The target is the YARHG domain-containing protein from Prevotellaceae bacterium.

Target sequence: MKTLSQIVLIMAICTPATAAKQPAVTASPAQTTTQIQAWPTAWGTPWDFLSERRLTSKEVANLGEREIWIWKNALYARKGYIFKNPVLLKFFLKYDWYVPRHKSIPKSAFSSIEAFNVSLLHQFEQ

Starting minibinder sequence: LPENFDSWTDEDWERYIEEEFPEYLAYELSGGLPSFKPFDYNDPNRPTMADFTPEQRAEIIEFFRNLFRRARQ

Folding the sequences together gives this model.
């Protein structure tokens, strides 16, 4: 196993603990309107585009390592993920739109566009 | 996310934080320094609230209290 990325910013490899896959996704959003039920997602963020279009491999290849990490985790933040990583938790708490509600985010919480983008960003973190 | 956290004592908060956010405690104990290693959730010597002064414990509890208050807005 290579550990060359240890020198860079904290890569919170909490995936085993956070991967405990506890789908607590039956909570209804507290919305004022009756709409088609979907997983509550924050809008008005710098990362709304991650839910609006599929990224290309070329554009992700041009991102820095920190940007890839932040973009992937911005999708989780917009779904209300409670970050165990203190750097990510404090980073997203600077934004008024970040509402930490869920210990885990199931795959079904992501649209096809979002799931594609998370997968592509994750591929480039490797 | 517990809905009744308004009734939690400091002991309730400390127990919850130690169980759910030990990586946050390690970060705070280090003075906010990045770690080169992934956090070991199975380490029996992982930080607890006893590693902090009473003033630091109050600050940490208030941080998490405000975090969950935000979740209710």
């Amino acid at each position: 196993m290579k550990t060359l990325s240890q020198i860079v910013l904290i890569m919170a490899i909490c995936t085993p603990a956070t991967a405990a896959k506890q789908p607590a996704v039956t909570a209804s959003p507290a919305q004022t309107t009756t709409q088609i039920q979907a997983w509550p997602t924050a809008w008005g963020t710098p990362w709304d585009f991650l839910s609006e279009r599929r990224l290309t491999s070329k554009e992700v290849a041009n991102l820095g390592e920190r940007e890839i990490w932040i973009w992937k985790n911005a999708l989780y933040a917009r779904k209300g993920y409670i970050f165990k990583n203190p750097v990510l938790l404090k980073f997203f708490l600077k934004y008024d739109w970040y509402v930490p509600r869920h210990k885990s985010i199931p795959k079904s919480a992501f649209s096809s566009i979002e799931a594609f983008n998370v997968s592509l960003l994750h591929q480039f973190e490797q | 996310l517990p809905e009744n956290f308004d009734s939690w004592t400091d002991e309730d908060w400390e127990r919850y934080i130690e169980e759910e956010f030990p990586e946050y405690l390690a970060y705070e104990l280090s003075g906010g320094l990045p770690s080169f290693k992934p956090f070991d959730y199975n380490d029996p010597n992982r930080p607890t609230m006893a590693d902090f002064t009473p003033e630091q414990r109050a600050e940490i509890i208030e941080f998490f209290r405000n975090l969950f208050r935000r979740a209710r807005q």

All structures and binding outcomes here are computed predictions, with no experimental measurement behind them.

E23->V on the binder: predicted binding is far down against the starting design. The glutamate, in helix 2, rests against target P86. With a small, branched valine in its place, no reliable bound arrangement emerges, a larger effect than that contact readily explains. The starting sequence remains the working design.

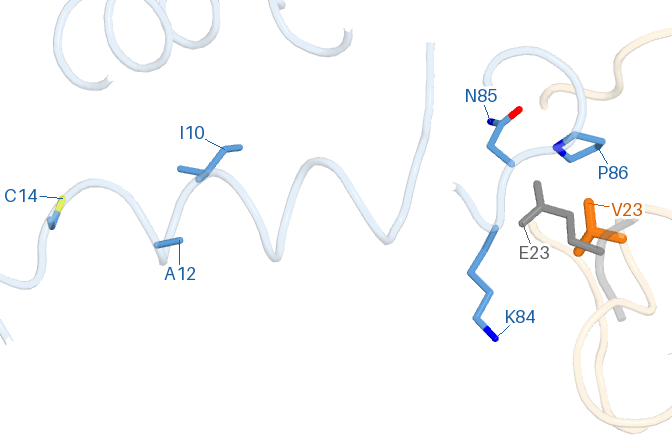
Binder E23->V with target K84, N85 and P86; in the close-ups, the old side chain is gray, the new one orange and target residues blue. Each close-up shows one of several predicted models, with close polar atoms joined by dashes; the text counts only contacts that most of the models share.

Our model suggests that E20->S greatly hinders recognition of the target. E20, in binder helix 1, forms salt bridges with target K84 and K103 and a backbone hydrogen bond to K84. Serine has neither the charge nor the reach for those bridges, which may be why this mutant cannot be placed on the target with confidence.

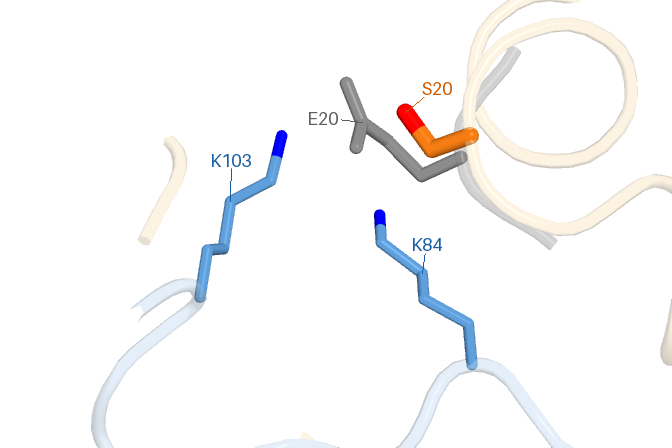
Binder E20->S with target K84 and K103.

Against the target, the mutant with Y41->W and A71->R is predicted to perform far worse than the working design. In binder helix 3, A71 makes a backbone hydrogen bond to target R101; arginine loses it and lies against R101, bringing two positive charges together. Binder loop position 41 loses its faint contact with target K84. Binder F63 also gains target K90, while binder E23 leaves target P86. Charge repulsion is a plausible cause, but the two replacements are not separated.

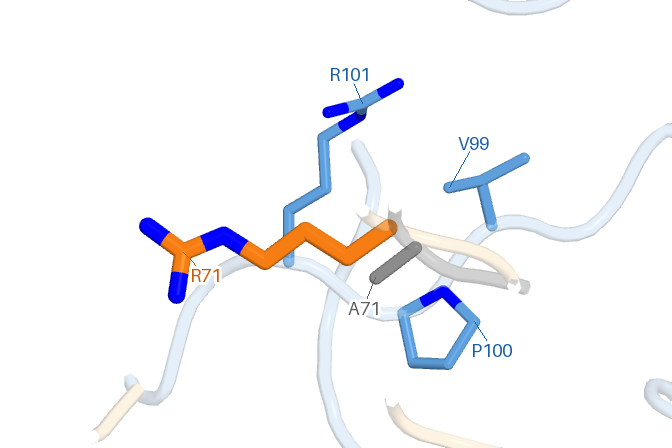
Binder A71->R with target V99, P100 and R101.

With L1->I and A71->G, computed binding improves relative to the working design. In the binder's N-terminal loop, isoleucine keeps leucine's contact with target R101 and also reaches target I82. Glycine preserves the backbone hydrogen bond to R101, and binder L67 now meets target L89. Both new contacts are hydrophobic and suggest a closer fit, though this mutant alone cannot divide the credit. Both replacements are carried forward.

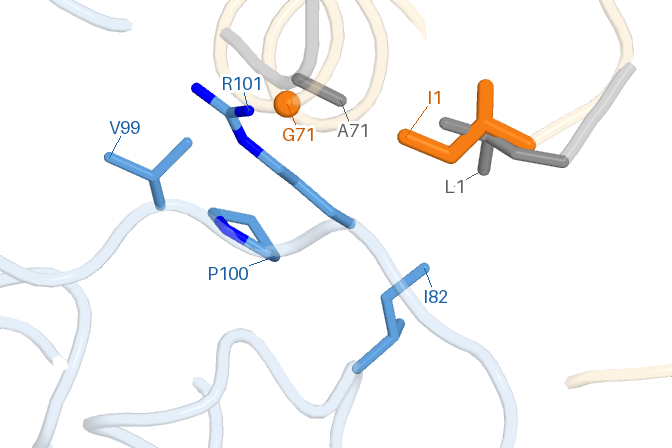
Binder L1->I and A71->G with target I82, V99, P100 and R101.

The mutant with E20->R and Y41->L loses predicted affinity. Reversing the charge at binder position 20 removes the bonds to target K84 and K103, and leucine at binder position 41 makes no lasting contact where tyrosine grazed K84. The binder sits differently on the target. Arginine is probably a poor partner for two lysines, although the loop replacement may contribute.

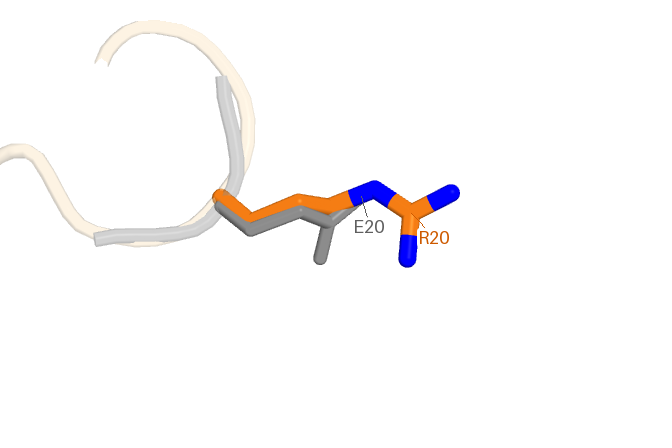
Close-up of binder E20->R.

E20->K on the binder: modelled binding is sharply down against the working design. Again the salt bridges to target K84 and K103 and the backbone hydrogen bond disappear, and the binder takes up another position. Lysine is long enough to stand in for glutamate, so this single replacement points to a need for negative charge.

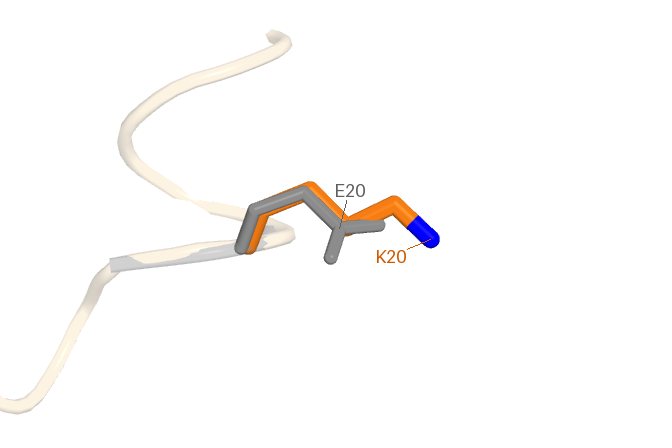
Close-up of binder E20->K.

Our model suggests that Q73->R enhances recognition of the target. At the binder's C-terminus, glutamine makes a backbone hydrogen bond to target R101, whereas arginine only brushes target V99 and R101. These contacts do not explain the gain. R73 joins I1 and G71 in the working design.

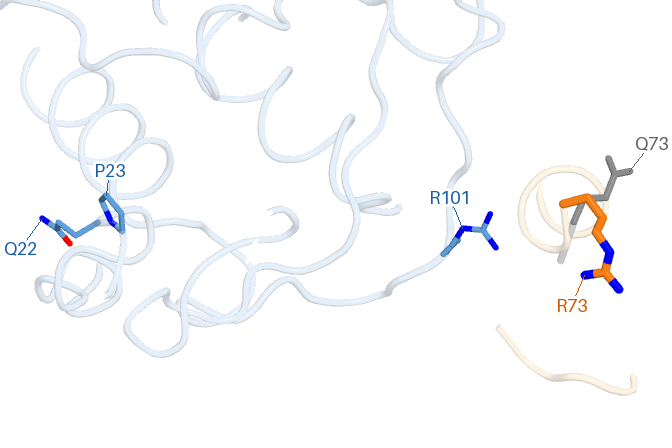
Binder Q73->R with target Q22, P23 and R101.

The mutant with F5->L and G71->P is predicted to perform worse than the working design. Binder loop position 5 has no stable target contact with either side chain. Proline at 71 gives up the backbone hydrogen bond to target R101 and merely grazes target V99. Binder I1, L67 and R70 also lose contact with target I82, L89 and P100, respectively. Proline's rigid ring may distort the end of helix 3, but its effect is not isolated.

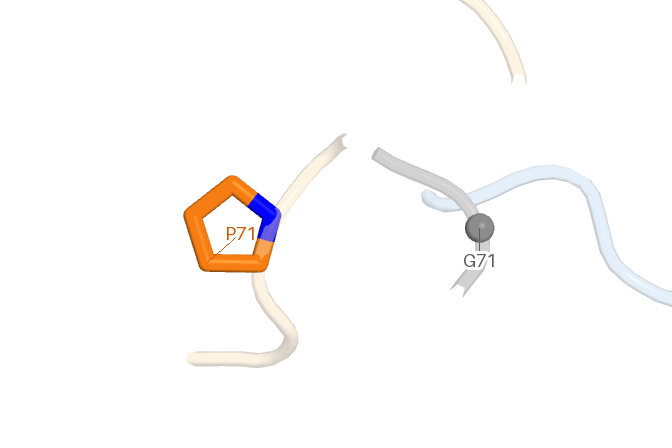
Close-up of binder G71->P.

With D12->E and Y24->W, computed binding deteriorates relative to the working design. Position 12, in binder helix 1, makes no persistent contact before or after. In helix 2, tryptophan lies against target P86 and K90 just as tyrosine does. The larger ring finds no new partner, and the contacts leave the decline unexplained.

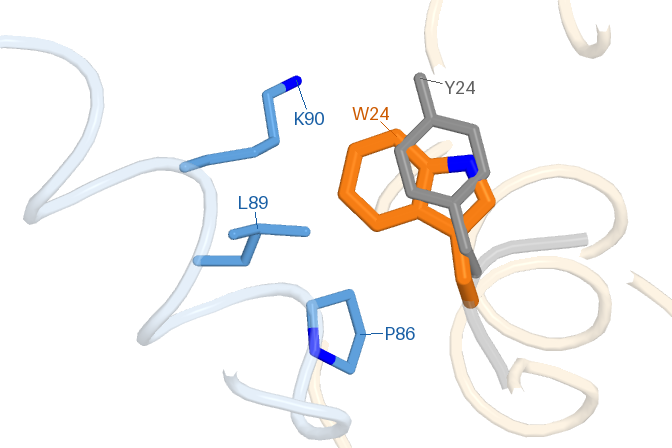
Binder Y24->W with target P86, L89 and K90.

The R73->H mutant of the binder loses predicted affinity. Histidine keeps a marginal contact with target R101 but no longer reaches target V99. Arginine is thus favored over both glutamine and histidine at this terminus, though such light contacts offer little reason why.

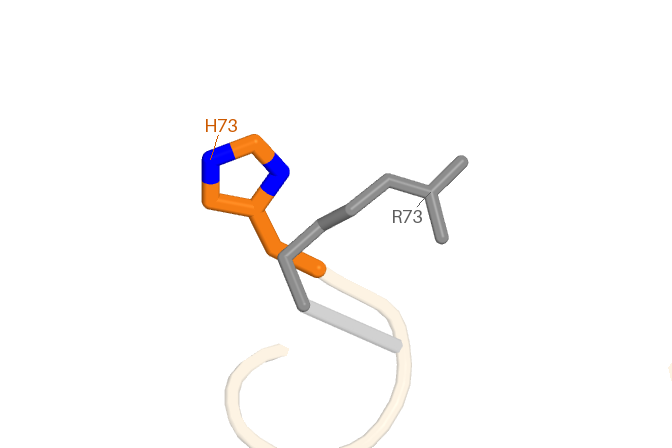
Close-up of binder R73->H.

G71->A on the binder: predicted binding is down against the working design. Restoring the original alanine keeps the backbone hydrogen bond to target R101, but binder L67 loses target L89. This reversal isolates a benefit of glycine. Even a methyl group here may keep helix 3 from settling fully against the target's leucines.

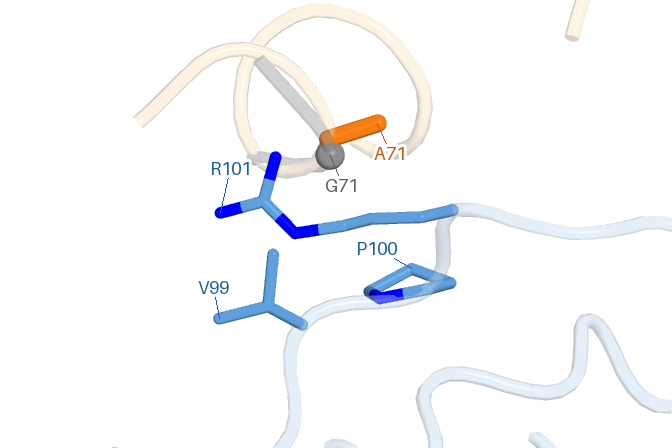
Binder G71->A with target V99, P100 and R101.

Our model suggests that K37->G together with G71->R severely hinders recognition of the target. Binder loop position 37 has no sustained contact in either form. Arginine at 71 presses against target P100 and R101, but the backbone hydrogen bond is gone. Both mutants carrying this arginine fare very poorly, consistent with a site unsuited to bulk and positive charge, although each also has a second replacement.

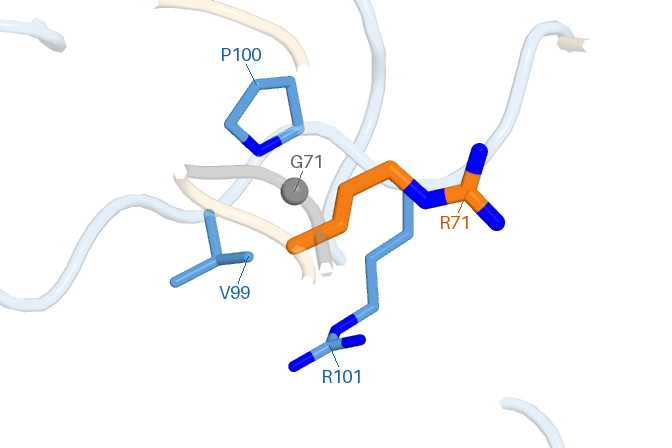
Binder G71->R with target V99, P100 and R101.

Against the target, the mutant with E23->D and L67->I is expected to perform much worse than the working design. The shorter aspartate only skims target K84 and P86, where glutamate sits against P86. In helix 3, isoleucine retains leucine's contacts with target L89, L93 and P100, and binder R70 adds target V99. Lost reach at 23 or altered branching at 67 could be responsible; conserving charge and hydrophobicity is not enough here.

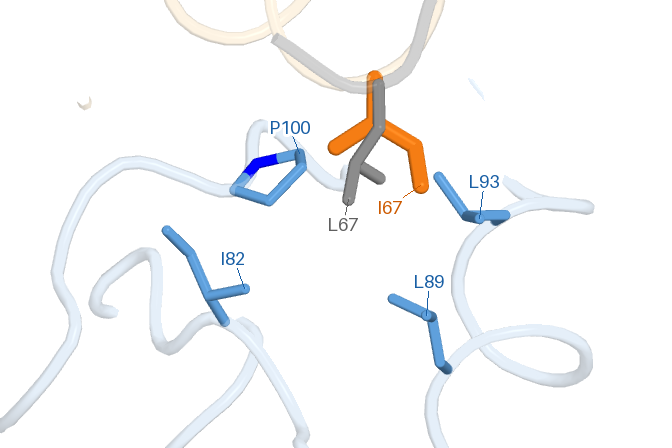
Binder L67->I with target I82, L89, L93 and P100.

With F21->L and R73->H, modelled binding deteriorates steeply relative to the working design. F21, in the binder loop between helices 1 and 2, lies against target I82 and K84, while binder R73 has only glancing contacts. The mutant yields no dependable complex. Histidine alone causes a smaller decline, so losing the aromatic ring probably adds to the damage.

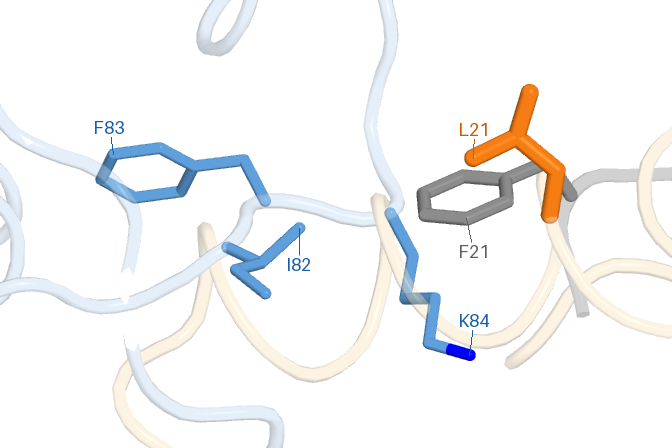
Binder F21->L, overlaid on the working design's complex, with target I82, F83 and K84.

The F21->G mutant suffers a large loss of predicted affinity. Without a side chain, position 21 no longer engages target I82 and K84. Binder E20 loses its backbone hydrogen bond to K84, binder E23 shifts from target P86 to K84, and binder F36 picks up target W69. The phenyl ring appears both to cover nonpolar surface and to hold its neighbors in register.

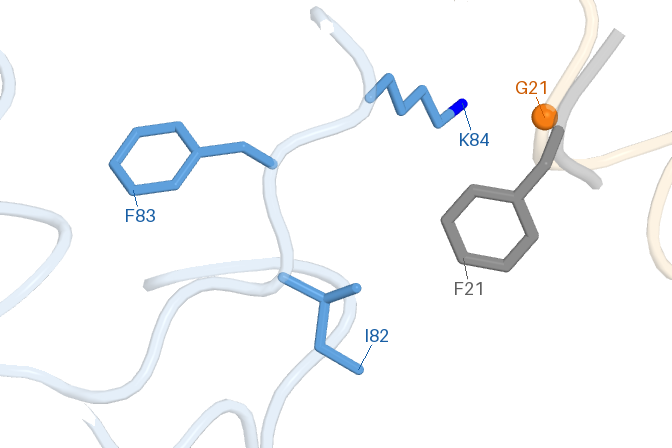
Binder F21->G with target I82, F83 and K84.

F63->L on the binder: computed binding is far down against the working design. The phenylalanine, in helix 3, nestles against target L89 and L93. Leucine retains only a light touch on L93, and binder F64 takes up contact with L89 without making good the loss. Leucine is hydrophobic too, so the ring's size and shape seem to matter.

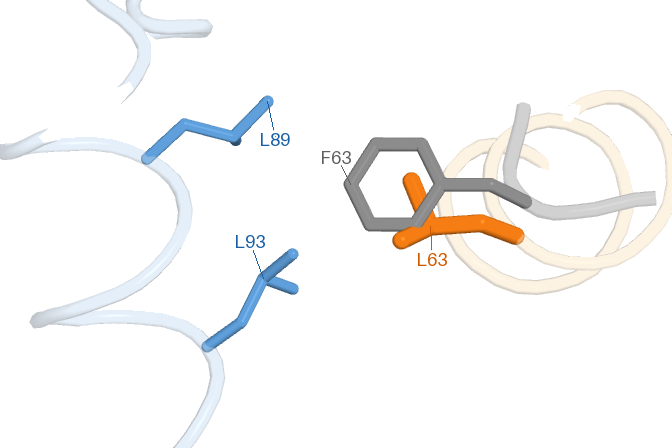
Binder F63->L with target L89 and L93.

Our model suggests that E23->Q with F63->R strongly hinders recognition of the target. Glutamine keeps target P86 and adds N85, but arginine makes no stable contact where phenylalanine covered target L89 and L93. Target K90 also loses its contact with binder Y24 and its salt bridge with binder E28. A charged group is a likely mismatch for the leucine patch, though neutralizing position 23 may also carry a cost.

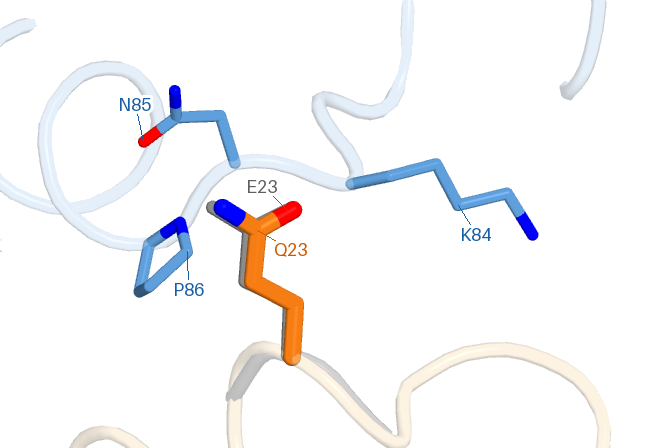
Binder E23->Q with target K84, N85 and P86.

Against the target, the R72->Q mutant is predicted to perform about on par with the working design. Neither residue at this position in binder helix 3 holds a contact with the target, which probably explains the tolerance. The replacement is not carried forward.

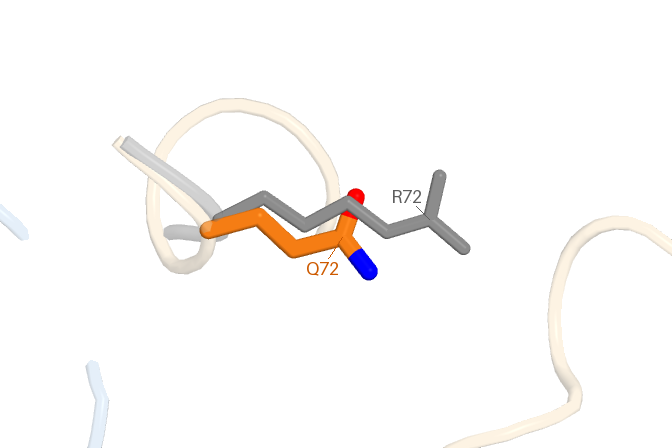
Close-up of binder R72->Q.

With F21->H and R70->K, predicted binding deteriorates greatly relative to the working design. R70, in binder helix 3, hydrogen bonds to the backbone of target L93, Y95 and Y98 and rests against target L93 and P100. Lysine's single amine is unlikely to reproduce the network of a branched guanidinium group, and histidine offers target I82 and K84 a smaller, more polar ring. No trustworthy bound structure emerges, and either replacement or both could be the cause.

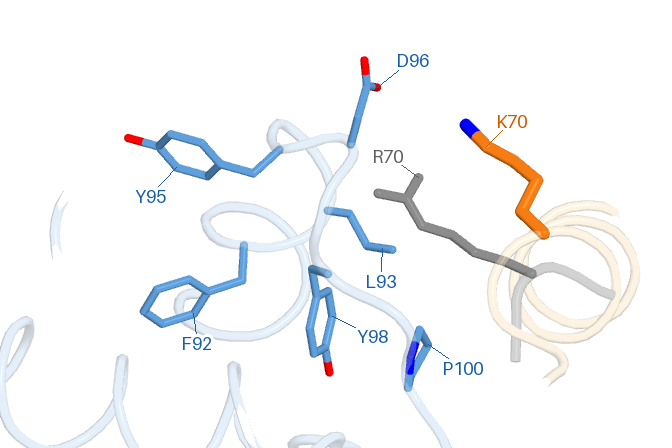
Binder R70->K, overlaid on the working design's complex, with target L93, Y95, Y98 and P100.

The best design overall carries L1->I, A71->G and Q73->R. It is predicted to bind better than the starting design, and its interface is modelled with confidence.

Final sequence: IPENFDSWTDEDWERYIEEEFPEYLAYELSGGLPSFKPFDYNDPNRPTMADFTPEQRAEIIEFFRNLFRRGRR

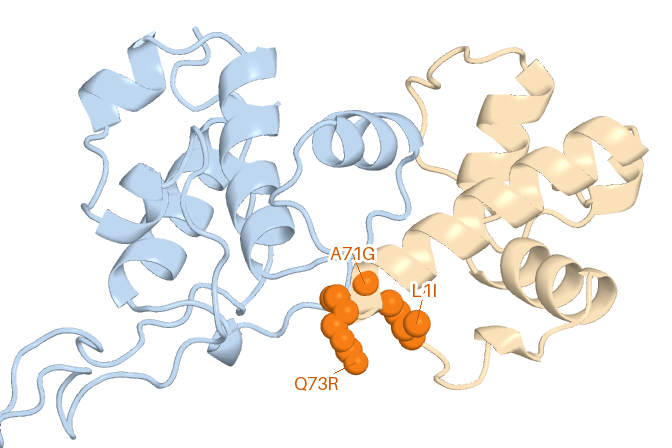
The whole final complex, with the target pale blue, the binder pale orange and the side chains that differ from the start as orange spheres.

The predictions favor a binder that meets this target's lysines with acidic residues and its nonpolar patches with aromatic rings. Binder position 20 calls for glutamate to pair with target K84 and K103, and position 21 for phenylalanine against target I82 and K84. In helix 2, E23, Y24 and Y27 gather around target P86, while binder E28 pairs with target K90; Y27 and E28 are untested. In helix 3, F63 and L67 cover target L89 and L93, and binder R70 bonds to the target backbone, although L67 and R70 are varied only in double mutants. Near target R101, glycine is preferred at binder position 71 and, for unclear reasons, arginine at 73. Binder I1 adds a hydrophobic contact whose separate value is unknown.

On the binder, the predictions argue against removing or reversing the charge at 20, giving up the phenyl rings at 21 and 63, shortening the side chain at 23, and adding even a small side chain at 71.